The target is a bacterial BrnT family toxin.

Target sequence: MKFEWDTKKEKSNIKKHEVSFEQAAYVFSDAYSLTLFDEEHSEDEDRWILLGKSLNEILLVVVHTFRDKDGIEIVRIISARNATKKEQKIYNERCPL

Starting nanobody, numbered sequentially along the chain: QVQLVETGGGLVQPGGSLRLSCTASGFTSRRYSMNWVRQAPGKGLEWLSGIIEASSRIYYVDSVKGRFTISRDNAKNTLYLQMNSLQPDDTAVYFCARTEGTSSDDIVGRAYWGQGTQVTVSS

A model of the two together, with the target as the first chain:
Amino acid sequence: MKFEWDTKKEKSNIKKHEVSFEQAAYVFSDAYSLTLFDEEHSEDEDRWILLGKSLNEILLVVVHTFRDKDGIEIVRIISARNATKKEQKIYNERCPL
Amino acid sequence: QVQLVETGGGLVQPGGSLRLSCTASGFTSRRYSMNWVRQAPGKGLEWLSGIIEASSRIYYVDSVKGRFTISRDNAKNTLYLQMNSLQPDDTAVYFCARTEGTSSDDIVGRAYWGQGTQVTVSS
């Protein structure tokens, strides 16, 4: 798995949400993470929502796309933010959602 | 009418193998995540493994890593769980679950469950 992102979007995301895309990338290592399709924001491309923990135990919501290239999944990070209390409950009750 | 149907459970001796299947029907969305979940007697639900539509991402809990393998056949709308080296602690009802999201602005997932299939590991 490889990561990519737009550096201008990352700067805007840090200003708005105080979350870097490097922090967001660690969430993809959370075995207990939840991935959902983003039905409202997938008109031009398929966007996915990852709800999971970064290395610092902070629960994040990571909006991303992915594609396969030569057997390697390439993840493009679009935005990242802290989870709300409602979303923390969803994560904690992972089974059943 | 959406449906998830698990099959392939049964009685097996310790060290044995089983392959579970989960066939989905009636769904109109092709964007989903699929999971295997089990419930042992007197215990809560335990998430085991998950796979995401059109992705190579596969997750396993530590207790089943190396013994269980999740896979899918998209043409048949079927999710599989190959279970090897089964032990008595693996005795449980095994459920297939399919989740679909709605919005990144306010995450409200929709989860669909099968009826479950019993796996019993005993001499």

All structures and binding outcomes here are computed predictions, not measurements.

Round 1 makes two mutations in the nanobody, R31N+S104Y. Arg31, in CDR1, forms a salt bridge with the toxin's Asp46 and lies against its Phe37 and Trp48. Ser104, in CDR3, hydrogen bonds to the toxin's Asp38, His41 and Arg81 and touches Ile49. The pair is expected to reduce affinity, so the starting design remains the template, the best design so far and the basis for the next round. The variant has no reliable bound model. Losing the salt bridge or crowding a small polar site with tyrosine could each be responsible.

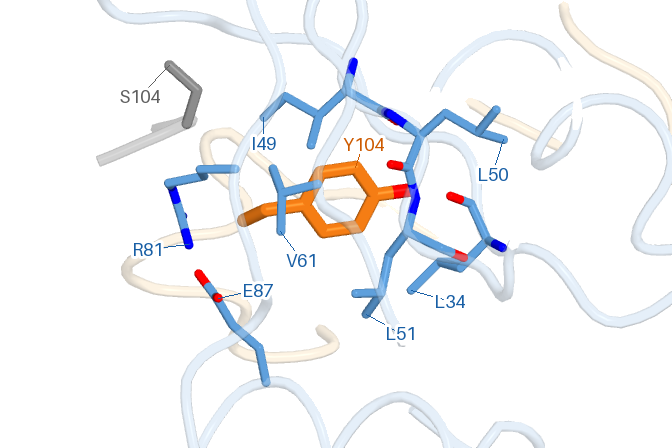
S104Y overlaid on the earlier design's pose, with the old side chain in gray, the new one in orange, and target residues including Ile49, Val61 and Arg81 in blue. Here and below, any dashes link polar atoms that lie close in one sampled model; the text goes by what most predictions agree on, which may be fewer bonds.

Round 2 tries G101Y in CDR3, where the glycine only grazes the toxin's Leu36, Phe37 and Glu39. This mutation is expected to reduce affinity sharply. The complex cannot be modelled with confidence, but the loop may need glycine's flexibility or lack room for a ring.

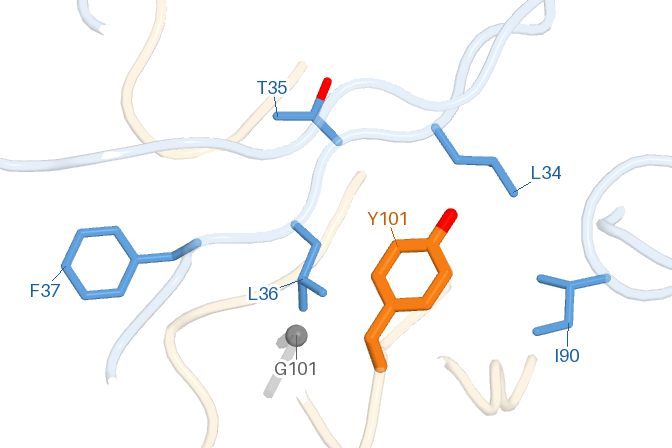
G101Y beside target residues Leu34, Thr35, Leu36, Phe37 and Ile90.

Round 3 makes S33T in CDR1, at a serine that hydrogen bonds to the backbone of the toxin's Thr35. The change is expected to enhance affinity greatly, and it joins the template. Thr33 keeps the same bond. Elsewhere, the nanobody's Ala54 and Tyr59 gain contacts with the toxin's Phe66 and Asp30, respectively, while nanobody Arg31 leaves toxin Trp48. These small shifts do not clearly explain so large an effect. Threonine's branched side chain may hold the hydroxyl in a better position for bonding.

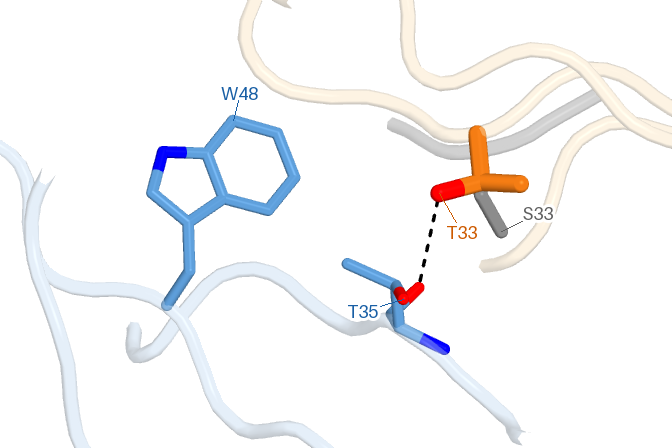
S33T with the target's Thr35 and Trp48.

Round 4 moves to CDR2 with R57S. Arg57 rests against the toxin's Met1, Phe28 and His64, hydrogen bonds to that histidine and forms a salt bridge with Glu73. Serine here is expected to reduce affinity substantially. No dependable pose emerges, and so short a side chain probably cannot replace either the reach or the charge of arginine.

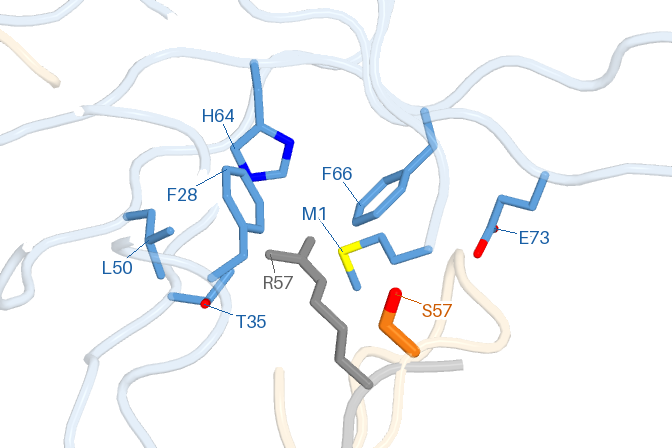
R57S among target residues including Met1, Phe28, His64 and Glu73.

In round 5, V108L lengthens a CDR3 residue that sits at the edge of contact with the toxin's Leu36 and Ile90. The mutation is expected to reduce affinity and is set aside. Leucine is similarly peripheral, brushing the toxin's Lys86 and Ile90. The extra carbon appears to add no useful packing, though the contacts do not explain the decline.

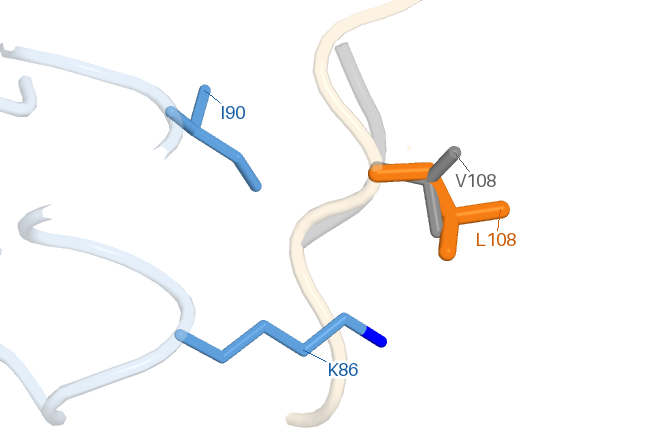
V108L near the target's Lys86 and Ile90.

Round 6 tests G101K. In the current template, this glycine makes only faint contact with the toxin's Phe37 and Glu39. A large reduction in affinity is expected. The lysine does reach the toxin's Leu36 and Ile49, but its neighbor in CDR3, Thr102, loses its own contact with Leu36 and its backbone hydrogen bond to toxin Phe37. Together with the tyrosine result, this suggests that a large side chain at position 101 disturbs how the loop lies along the target, even when it makes contacts of its own.

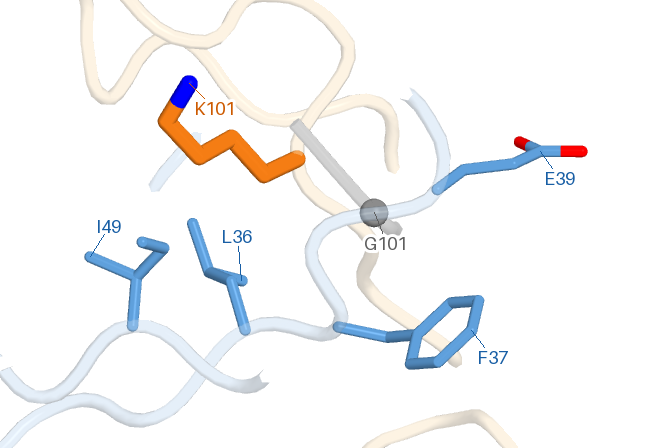
G101K with target residues Leu36, Phe37, Glu39 and Ile49.

Round 7 combines Y32F+R57M. Tyr32, in CDR1, skims the toxin's Trp48, while Arg57 bonds to its His64 and Glu73. Together the mutations are expected to reduce affinity sharply, and the binding pose is uncertain. Methionine keeps much of arginine's length but cannot form the salt bridge. That is a plausible cause given round 4, although removing the hydroxyl from Tyr32 may also contribute.

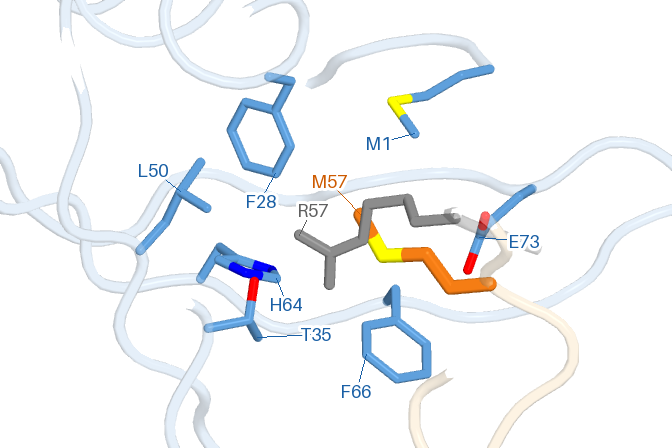
R57M and nearby target residues, including Phe28, His64 and Glu73.

Round 8 brings Y59K+I107L. Tyr59, in CDR2, hydrogen bonds to the backbone of the toxin's Phe28 and covers Asp30 and Ala31. Ile107, in CDR3, nestles against the toxin's Ile49, Val61 and Glu87. The combination is expected to reduce affinity greatly. Lys59 bonds to the toxin's Ser33 instead of Phe28, and Leu107 trades toxin Val61 for Leu36 and Leu51. The nanobody's Thr33 and Ser104 also lose their hydrogen bonds to the toxin's Thr35 and Asp38. The interface seems to shift across all three loops, and either mutation could be the cause.

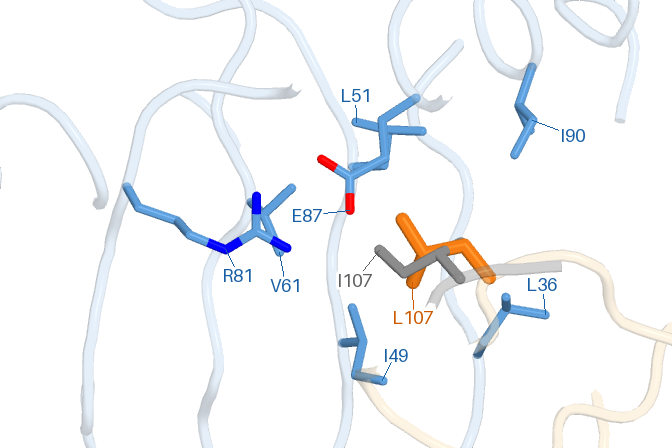
I107L among target residues including Leu36, Ile49, Leu51, Val61 and Glu87.

Round 9 tries R31V+S55N. Arg31 touches the toxin's Phe37 and pairs with Asp46, while Ser55, in CDR2, meets the toxin's Phe66 and hydrogen bonds to Glu73. These changes are expected to reduce affinity by a wide margin. There is no trustworthy pose to inspect. Valine cannot make a polar bond to aspartate, and asparagine may fit the serine's site poorly, but their effects cannot be separated.

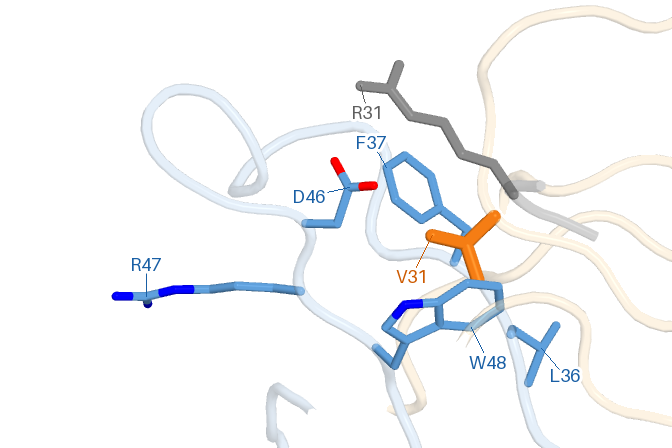
R31V overlaid on the earlier design's pose, near target residues including Phe37, Asp46 and Trp48.

In round 10, T102V swaps a hydroxyl for a methyl group in CDR3. Thr102 leans on the toxin's Leu36 and makes backbone-to-backbone hydrogen bonds with Phe37 and Glu39. The swap is expected to reduce affinity. Val102 bonds to the backbone of the toxin's Glu39 and Glu40, giving up Phe37 and Leu36. Since the two side chains have nearly the same shape, the hydroxyl may help set how the loop aligns with the target.

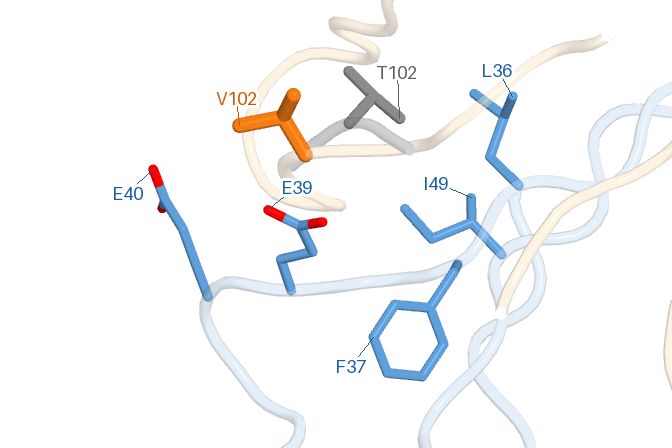
T102V alongside target residues including Leu36, Phe37, Glu39 and Glu40.

Round 11 pairs S55I+D106S. Ser55 hydrogen bonds to the toxin's Glu73, and Asp106, in CDR3, forms a salt bridge with its Lys86. Reduced affinity is expected for this variant. Ile55 contacts the toxin's Trp48 and Phe66, but its bond to Glu73 is gone, as is the backbone bond from neighboring Ser56. Ser106 hardly reaches the target. The added hydrophobic contact probably fails to make up for the polar bonds lost at the two sites.

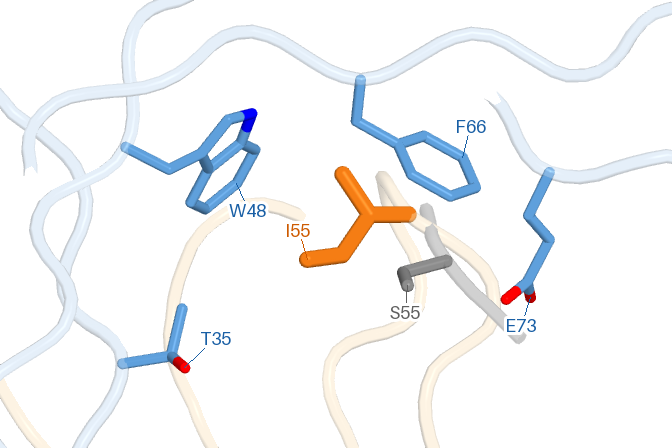
S55I with the target's Thr35, Trp48, Phe66 and Glu73.

Round 12 makes I52M+R57K, both in CDR2. Ile52 sits against the toxin's Thr35 and Trp48, and Arg57 spans its Met1, Phe28, His64 and Glu73. The pair is expected to reduce affinity steeply, and the nanobody cannot be placed reliably. Lysine retains the positive charge but lacks arginine's flat guanidinium group, which can bond to several partners at once. That may matter here, although the flexible methionine could also account for the loss.

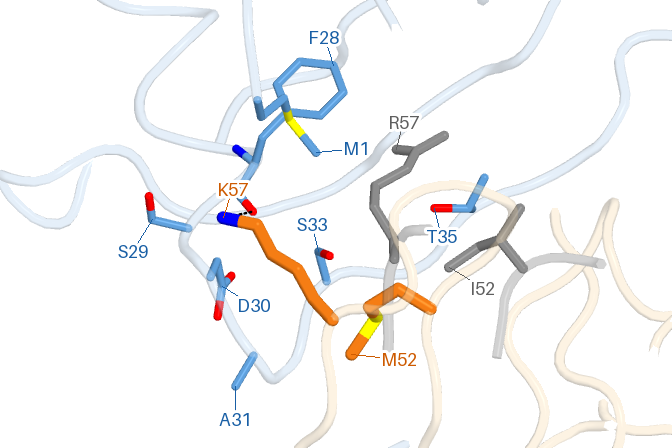
I52M+R57K with target residues including Met1, Phe28, Ala31 and Thr35.

Round 13 tests S55L alone, replacing the serine that touches the toxin's Phe66 and bonds to Glu73. Leucine is expected to reduce affinity greatly. Like isoleucine, it reaches the toxin's Trp48 and Phe66, while position 55 and the backbone of Ser56 both lose their bonds to Glu73. The nanobody's Arg57 also leaves toxin Met1. With no second mutation involved, this is better evidence that the site prefers a small hydrogen bond donor, despite the aromatic rings nearby.

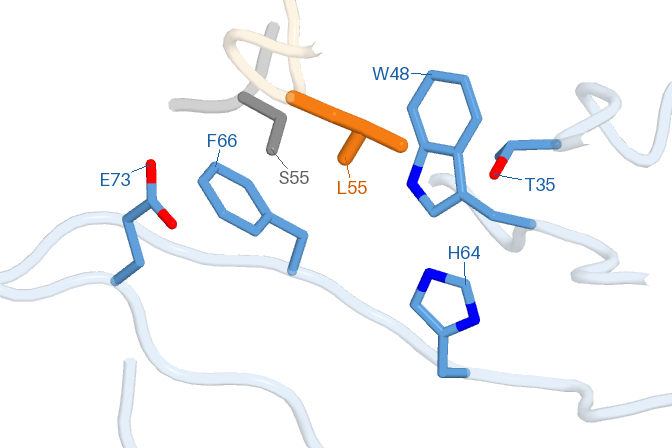
S55L near target residues including Trp48, Phe66 and Glu73.

In round 14, V108G removes a side chain that only brushes the toxin's Leu36 and Ile90. The mutation is expected to reduce affinity. Glycine keeps a marginal contact with Ile90, so the direct contacts offer little explanation. Because leucine also fares worse, valine's branching close to the backbone may help shape CDR3.

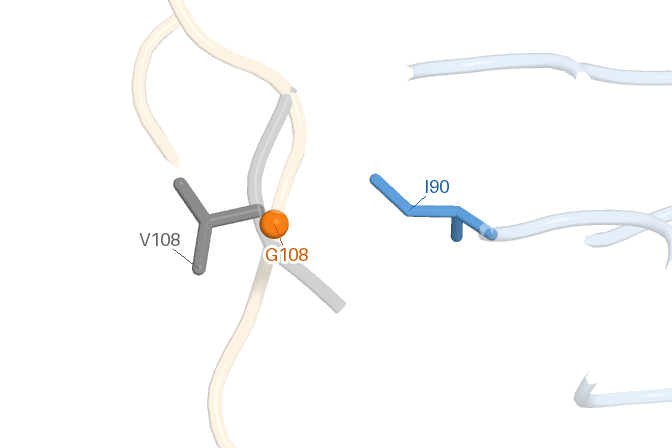
V108G beside the target's Ile90.

Round 15 introduces R31H+G109P. Arg31 contacts the toxin's Phe37 and forms a salt bridge with Asp46, while Gly109, in CDR3, lies just within reach of its Ile90 and Pro96. The pair is expected to enhance affinity, and both mutations join S33T in the template. His31 rests against the toxin's Phe37 and Asp46, with a hydrogen bond replacing the salt bridge. Pro109 settles onto the toxin's Leu34 and Ile90. In the nanobody framework, Val37 and Leu45 now touch toxin Cys95, and Glu46 meets toxin Arg94. Proline may stiffen the loop while covering a hydrophobic patch, and histidine seems suited to a site that is both aromatic and acidic. Neither is tested alone, so the credit belongs to the pair.

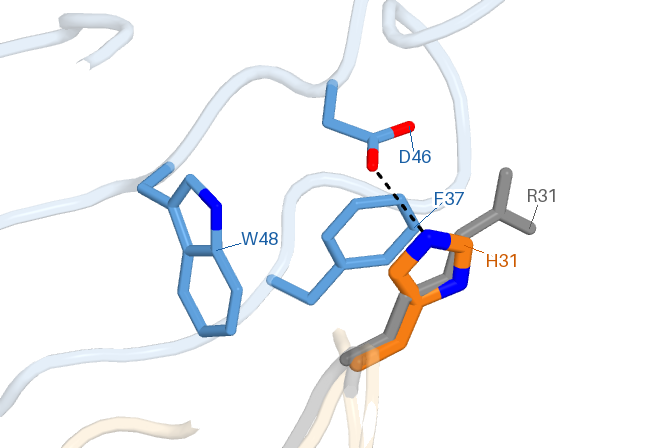
R31H with target residues Phe37, Asp46 and Trp48.

Round 16 applies Y32L+D105T. Tyr32 has only slight contact with the toxin's Trp48. Asp105, in CDR3, hydrogen bonds to the toxin's His41 but sits near the like charge of Glu40. The variant is expected to reduce affinity sharply. Leu32 remains peripheral, Thr105 loses the histidine bond, and the framework contacts gained in round 15 disappear. That bond may be worth more than relief from charge repulsion, or Tyr32 may support the nanobody's own loops.

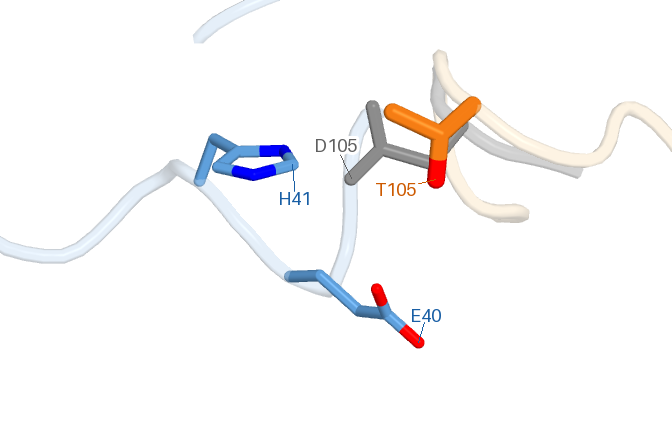
D105T next to the target's Glu40 and His41.

Round 17 tries S103R in CDR3, where the serine touches and hydrogen bonds to the toxin's Glu40. Arginine is expected to reduce affinity, leaving the template unchanged. It makes only a glancing contact with Glu40 and forms no salt bridge, and the same framework contacts are lost. An opposite charge looks attractive here, but the side chain is probably too long for a partner this close.

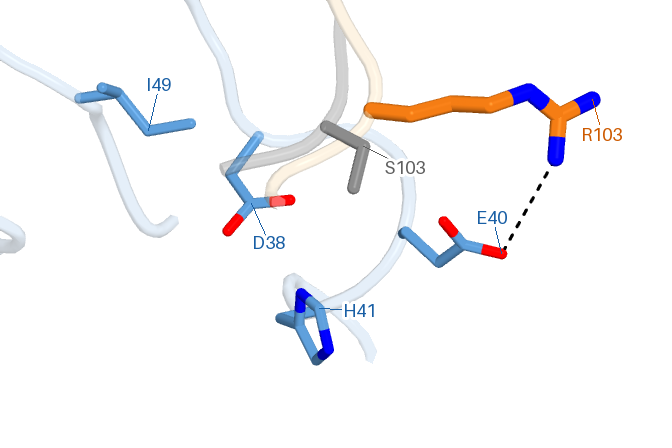
S103R with target residues Asp38, Glu40, His41 and Ile49.

The best design overall carries R31H+S33T+G109P. It has a confidently modelled interface and is expected to have greatly enhanced affinity compared with the start.

Final sequence: QVQLVETGGGLVQPGGSLRLSCTASGFTSRHYTMNWVRQAPGKGLEWLSGIIEASSRIYYVDSVKGRFTISRDNAKNTLYLQMNSLQPDDTAVYFCARTEGTSSDDIVPRAYWGQGTQVTVSS

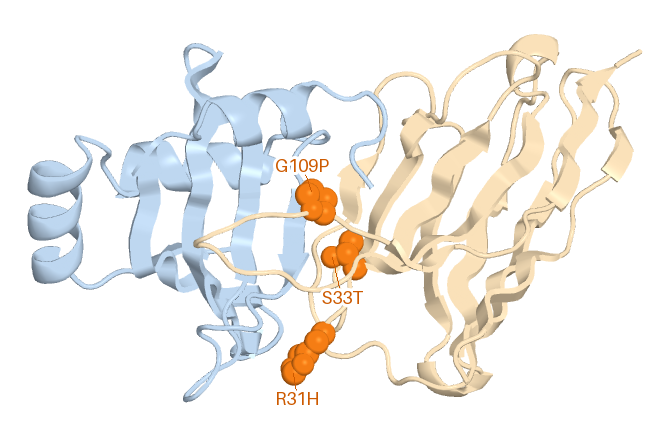
The whole final complex, with the target in pale blue, the nanobody in pale orange and the side chains that differ from the start as orange spheres.

For this toxin, the predictions favor a binder that combines closely fitted polar bonds with compact hydrophobic packing. In CDR1, they favor threonine at 33, bonded to the backbone of toxin Thr35. Histidine at 31, facing toxin Phe37 and Asp46, is favored in combination with proline at CDR3 position 109, over toxin Leu34 and Ile90. In CDR2, they favor a small hydroxyl at 55 and arginine at 57 to engage toxin Glu73, flanked by the nanobody's Ile52 and Tyr59.

In CDR3, the preferred pattern is glycine at 101, then the short polar run of Thr102, Ser103, Ser104 and Asp105 along the toxin's Phe37 to His41. Asp106 pairs with toxin Lys86, Ile107 covers toxin Ile49 and Val61, and valine is preferred at 108. The evidence for positions 52, 59 and 104 to 107 is less direct, since they change only alongside other mutations. The predictions argue against bulk at 101, large hydrophobic residues at 55, replacing Arg57, and giving up an existing hydrogen bond for a charge that merely looks more complementary.